Engineer: The target is CsgE, a curli production assembly/transport protein from Salinibacter ruber.

Its sequence, possibly a single domain, is: MKKGISVAGLIIDRTHSVIGRDFQDAFNDHWTEPEGVSSFTIRIDEQPLPQFGSKIQVSVEGTTLFQAQLRPEYQRIRKAARQAAARTRYYLQEFYEPREVY

The starting minibinder, 76 residues long, is: HLELKEDDKEIEFPIDPDPSLSKDAQEKIIEEAARIIRKLLENEIPKIHILVYIRDKSIIIRFKDIDDKDRARLIL

Where is the site?

Analyst: It covers the target's strand from Leu10 to Asp13, nearby loops, and a helix carrying Arg21, Asp25 and Asn28. The binder pairs its second strand with that strand and lays its first helix alongside. All structures and binding effects here are computed estimates awaiting experimental confirmation.

Engineer: What does p.Arg55Gln, in the binder's second strand, do to binding?

Analyst: It severely impairs predicted binding. Arg55 forms salt bridges with the target's Asp13 and Asp25, despite the like charge of target Arg21 nearby. Neutral glutamine yields no reliable pose, suggesting those bridges anchor the binder.

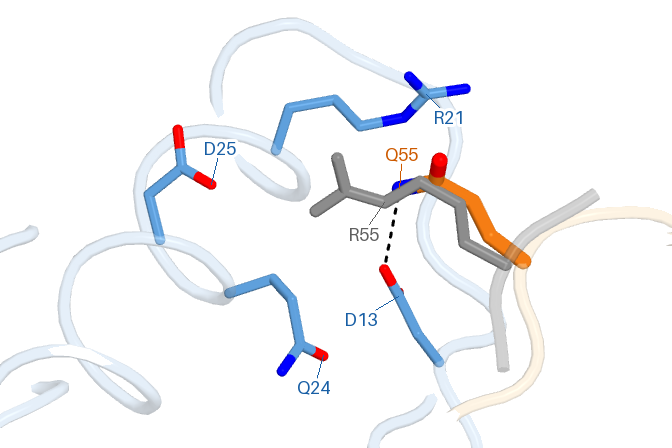
p.Arg55Gln near target Asp13, Arg21, Gln24 and Asp25, with the old side chain gray, the new orange and target residues blue. Here and below, any dashes link polar atoms that lie close in one sampled model; the discussion ignores those that don't recur across predictions.

Engineer: How does binding shift, if at all, with p.Val52Thr/p.Arg55Glu/p.Asp56Ala?

Analyst: The prediction shifts downward. The binder repositions, with Thr52 leaving the target's Leu10 for Ile12 and adding a backbone bond to Asp13. Glu55 loses both salt bridges, and Ala56, in a loop, loses the one to target Arg21. No single edit can be blamed.

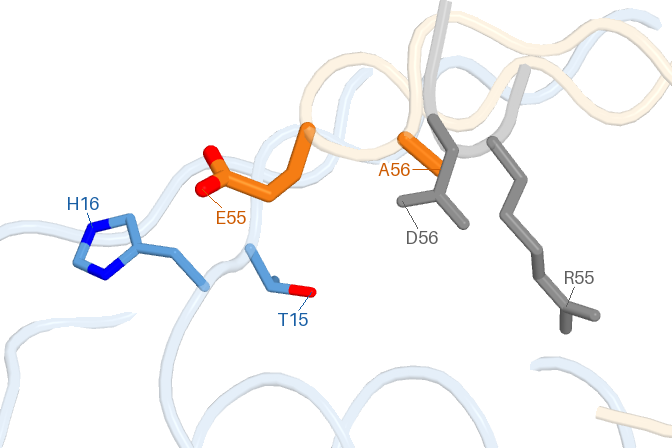
p.Arg55Glu/p.Asp56Ala near target Thr15 and His16, with the old binder laid onto the new pose.

Engineer: Rank p.Ala34Met/p.Tyr53Val/p.Arg55Glu against the parent sequence.

Analyst: The parent is predicted to bind far more strongly; the variant has no dependable placement. Originally, helical Ala34 touches the target's Leu10 and Tyr53 its Ile11. Glu55 plausibly repels the target's aspartates, but the edits' effects are inseparable.

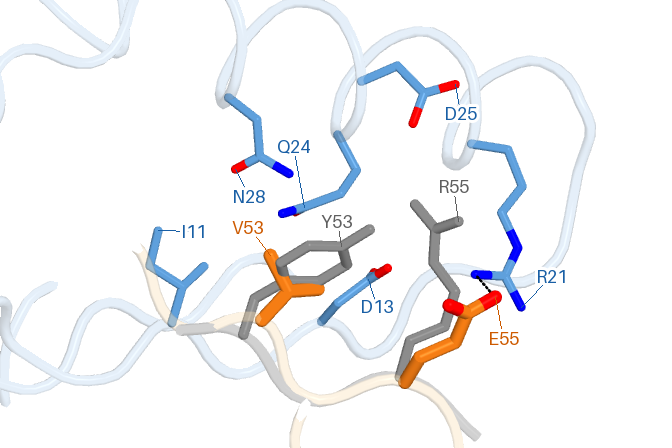
p.Tyr53Val/p.Arg55Glu near target Ile11, Asp13, Arg21, Gln24, Asp25 and Asn28.

Engineer: p.Glu31Ala, in the first helix: keep or toss?

Analyst: Keep; predicted binding improves, making this the parent sequence. Glu31 lies against the target's Leu10 and Ile12 and bridges to Arg43. Alanine only grazes Leu10, while binder Glu27 gains contact with Ile12. Removing a charge beside hydrophobic residues may outweigh the lost bridge.

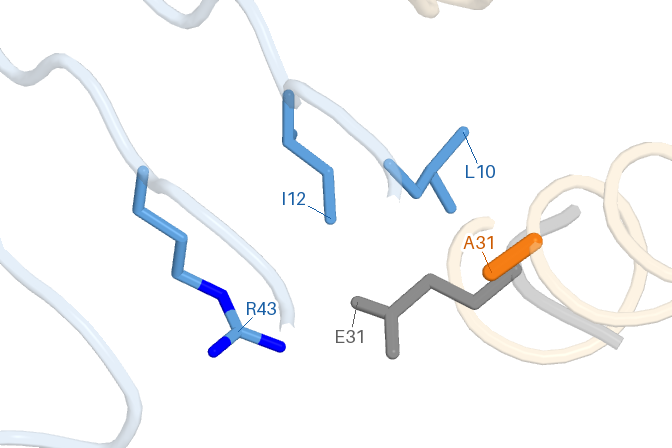
p.Glu31Ala near target Leu10, Ile12 and Arg43.

Engineer: Explain the effect of p.Glu27Gln, one helical turn earlier.

Analyst: It impairs modelled binding. Glutamine still meets the target's Ile12, but the salt bridge to Arg14 becomes a hydrogen bond. With the shape nearly unchanged, the missing charge is the likely cause.

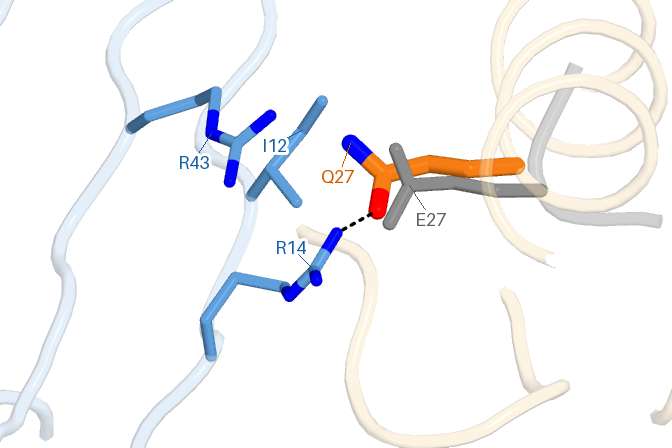
p.Glu27Gln near target Ile12, Arg14 and Arg43.

Engineer: Which way does p.Glu42Phe/p.Ile54Gly/p.Arg62Glu move binding?

Analyst: Sharply downward, with no trustworthy complex predicted. In the parent, helical Glu42 touches the target's Val7, Ile54 covers its Leu10, and third-strand Arg62 bridges to its Asp29. Glycine could loosen the strand pairing and Glu62 could repel Asp29, but neither is isolated.

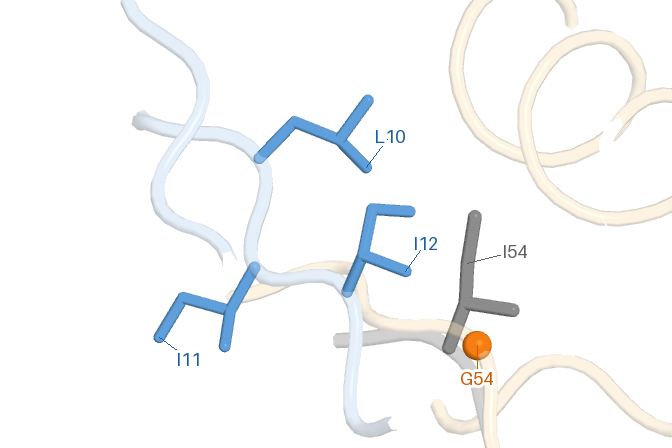
p.Ile54Gly near target Leu10, Ile11 and Ile12.

Engineer: Which binds more strongly, the parent sequence or p.Arg38Gln, in the first helix?

Analyst: The parent, by prediction. Both side chains hydrogen-bond to the target's backbone at Gly9, but only arginine forms a salt bridge with its Glu33, which probably matters. Binder Asp56 also loses its bridge to target Arg21.

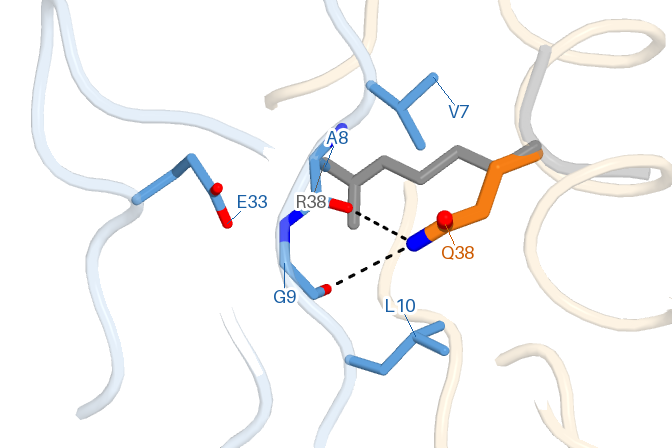
p.Arg38Gln near target Val7, Ala8, Gly9, Leu10 and Glu33.

Engineer: Keep or toss p.Tyr53Ala/p.Arg55Gln/p.Asp56Asn?

Analyst: Toss; computed binding worsens greatly, and no pose is convincing. The edits remove the ring resting on target Ile11 and the charges pairing with target Asp13, Asp25 and Arg21. Gln55 alone is similarly damaging in the starting design, so it may suffice here.

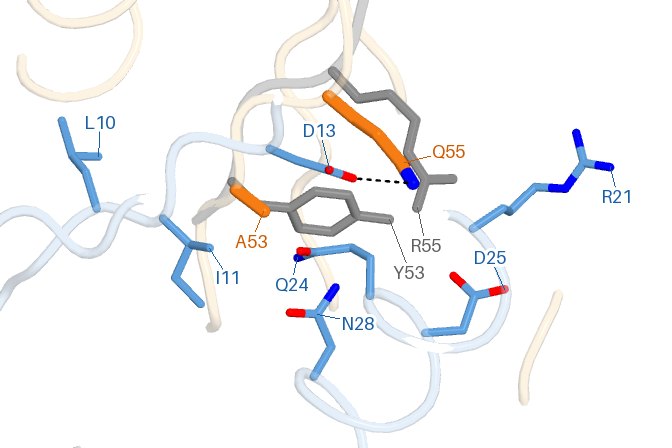
p.Tyr53Ala/p.Arg55Gln near target Leu10, Ile11, Asp13, Arg21, Gln24, Asp25 and Asn28.

Engineer: What does p.Leu51Phe, in the second strand, do?

Analyst: It weakens predicted binding. Like leucine, phenylalanine nestles against the target's Ile11, Asn28 and Trp31, and binder Glu27 even gains a bridge to target Arg43. The contacts don't explain the loss; perhaps the ring fits less comfortably.

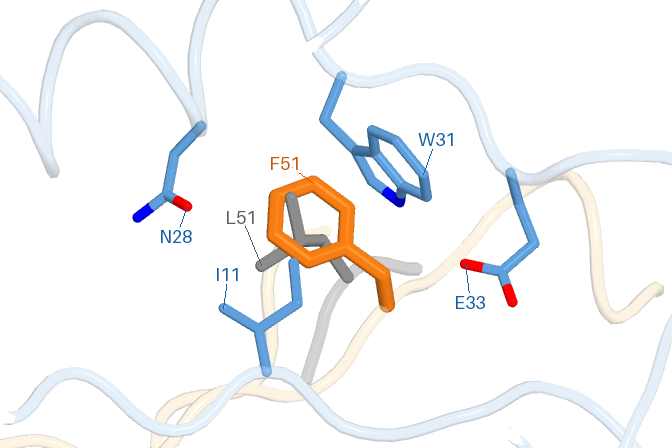
p.Leu51Phe near target Ile11, Asn28, Trp31 and Glu33.

Engineer: Does binding shift with p.Leu51Thr?

Analyst: It shifts far downward in the prediction. Threonine only brushes the target's Ile11, Trp31 and Glu33. It seems too short and polar to fill the space leucine occupies.

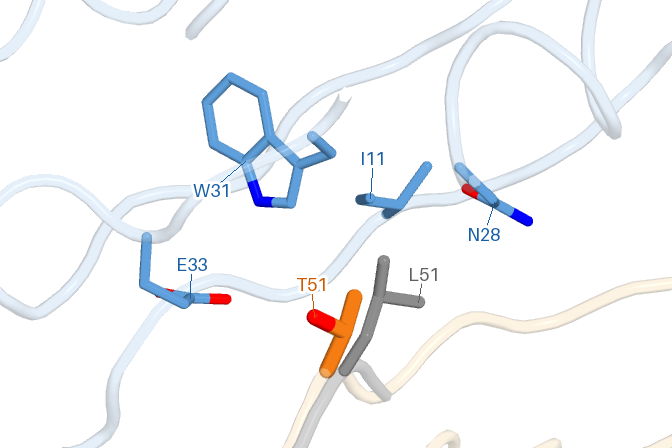
p.Leu51Thr near target Ile11, Asn28, Trp31 and Glu33.

Engineer: How does neighbouring p.Val52Leu rank against the parent sequence?

Analyst: The parent is expected to bind much more strongly. Valine rests on the target's Leu10 and makes a backbone hydrogen bond with Ile11. Leucine loses that bond and scarcely reaches either residue, so its extra length may hold the strands apart.

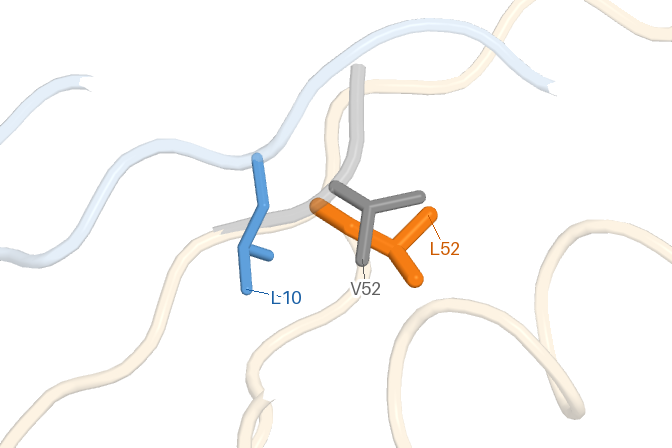
p.Val52Leu near target Leu10.

Engineer: And p.Val52Ser, keep or toss?

Analyst: Toss; predicted binding worsens greatly. Serine retains the backbone bond to target Ile11 but loses the contact with Leu10. Strand pairing apparently needs support from a compact hydrophobic side chain.

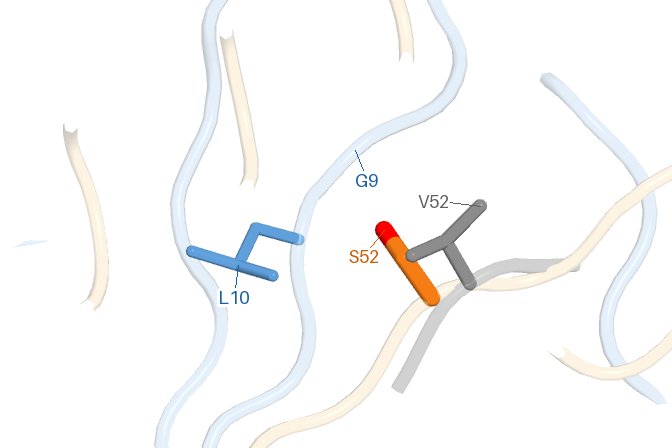
p.Val52Ser near target Gly9 and Leu10.

Engineer: Explain what p.Glu27Trp/p.Ala31Ser/p.Ile54Phe does.

Analyst: It badly impairs modelled binding, leaving no credible pose. Tryptophan removes the charge that pairs with target Arg14, serine adds polarity near target Leu10, and phenylalanine may crowd the paired strands. Their separate shares are unknown.

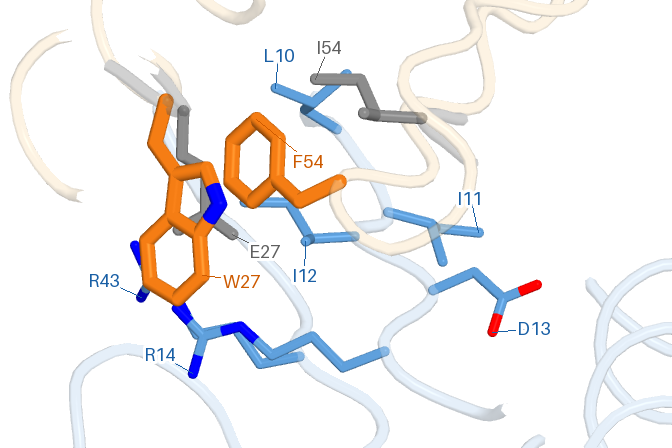
p.Glu27Trp/p.Ile54Phe near target Leu10 to Arg14 and Arg43, with the variant laid onto the parent's pose.

Engineer: How does binding respond to p.Ile54Glu?

Analyst: The prediction falls steeply, and the binder's placement becomes uncertain. Ile54 covers the target's Leu10 while its backbone bonds to Ile11 and Asp13. Burying a charge against that hydrophobic surface is probably costly.

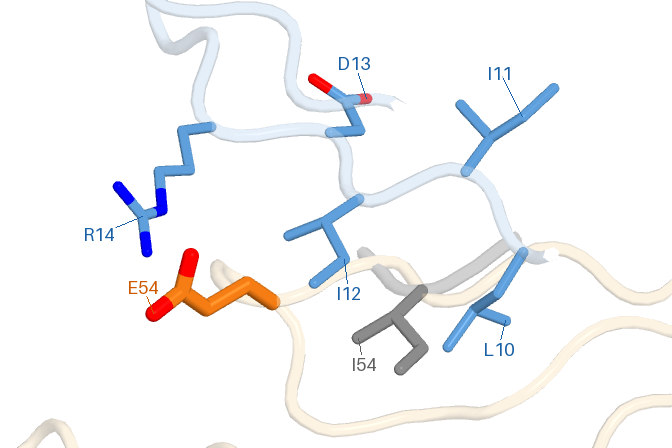
p.Ile54Glu near target Leu10 to Arg14, with the variant laid onto the parent's pose.

Engineer: Which is stronger, p.Leu51Ala or the parent sequence?

Analyst: The parent, by a wide predicted margin. Alanine gives no reliable pose, presumably because a methyl group cannot replace leucine's contacts with target Ile11, Asn28 and Trp31.

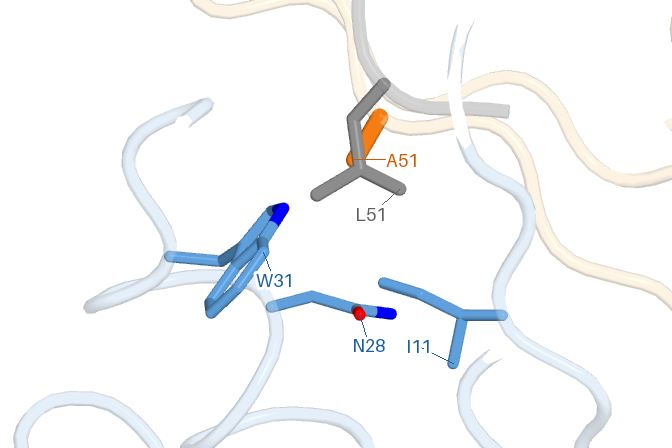
p.Leu51Ala near target Ile11, Asn28 and Trp31.

Engineer: p.Tyr53Met, in the second strand: keep or toss?

Analyst: Keep; computed binding improves, and this design becomes the parent sequence. Tyrosine leans only on the target's Ile11, whereas methionine also reaches Asp13 and Gln24. Its flexible chain may follow the surface better than a rigid ring.

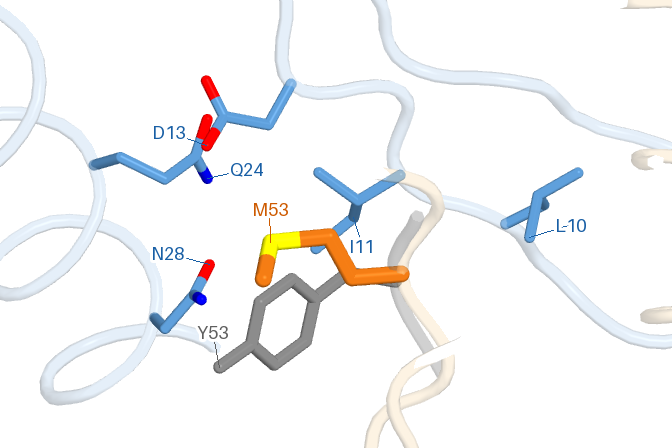
p.Tyr53Met near target Leu10, Ile11, Asp13, Gln24 and Asn28.

Engineer: What does p.Leu51Val do to binding?

Analyst: It greatly impairs predicted binding. Valine merely skims the target's Ile11, Asn28 and Trp31, although binder Arg35 gains contact with target Leu10. Being hydrophobic seems insufficient without leucine's reach and shape.

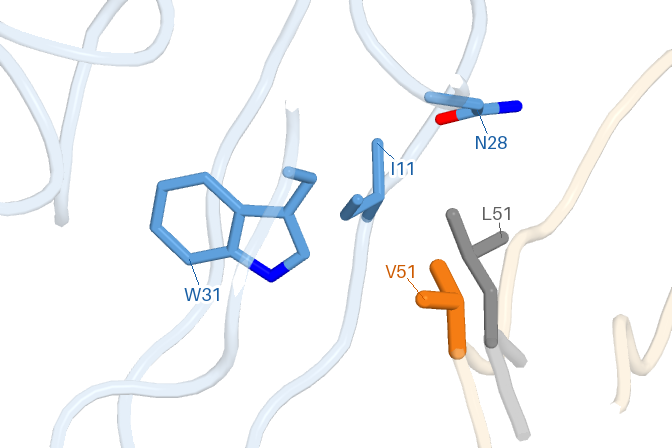
p.Leu51Val near target Ile11, Asn28 and Trp31.

Engineer: Is there a shift with p.Glu27Ser?

Analyst: A large downward one is predicted. In this parent, Glu27 touches the target's Ile12 and bridges to both Arg14 and Arg43. Serine makes no lasting contact, and binder Ile54 comes off target Leu10. Both length and charge appear useful here.

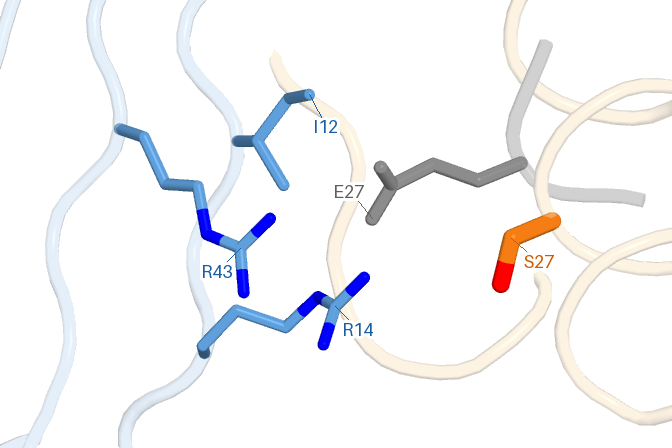
p.Glu27Ser near target Ile12, Arg14 and Arg43.

Engineer: Rank p.Ala33Arg/p.Ile36Gln/p.Lys47Gly against the parent sequence.

Analyst: The variant appears stronger in the prediction, so all three edits carry forward. Binder positions 33 and 36 lie in the first helix and 47 in a loop. None holds a steady target contact in parent or variant, so contacts cannot explain the gain or assign credit.

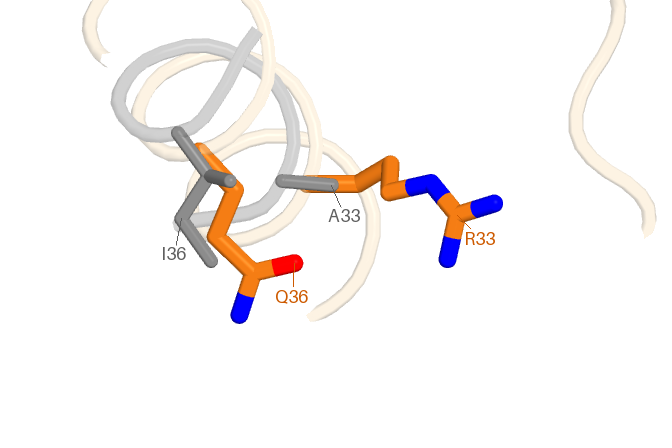
p.Ala33Arg/p.Ile36Gln, with no target residue close enough to be drawn.

Engineer: Which design is best overall?

Analyst: That last one, carrying p.Glu31Ala/p.Ala33Arg/p.Ile36Gln/p.Lys47Gly/p.Tyr53Met. It is predicted to bind far better than the start, with a confidently modelled interface.

Its sequence is: HLELKEDDKEIEFPIDPDPSLSKDAQEKIIAERARQIRKLLENEIPGIHILVMIRDKSIIIRFKDIDDKDRARLIL

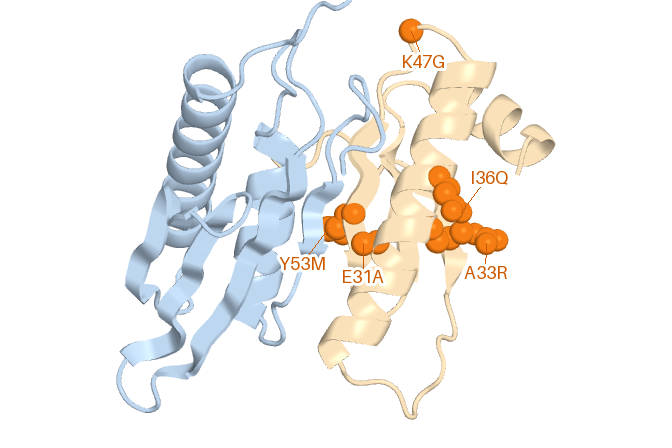
The whole final complex, with the target pale blue, the binder pale orange and side chains differing from the start as orange spheres.

Engineer: What does this target want from a binder?

Analyst: The predictions favor a binder strand paired with the target's Ile11 and Asp13 through backbone bonds, supported by closely fitted hydrophobic side chains. That means Leu51 against target Ile11, Asn28 and Trp31, Val52 and Ile54 over target Leu10, and flexible Met53 reaching target Gln24.

Around that core, they favor complementary charges: binder Arg55 for target Asp13 and Asp25, binder Glu27 for target Arg14, and binder Arg38 for target Glu33. Binder Asp56 and Arg62 also form salt bridges, though neither is edited alone. At binder position 31, alanine is preferred to glutamate.

They disfavor neutralizing binder positions 27, 38 or 55, shrinking or enlarging Leu51, giving position 52 a longer or polar side chain, and placing a charge at 54.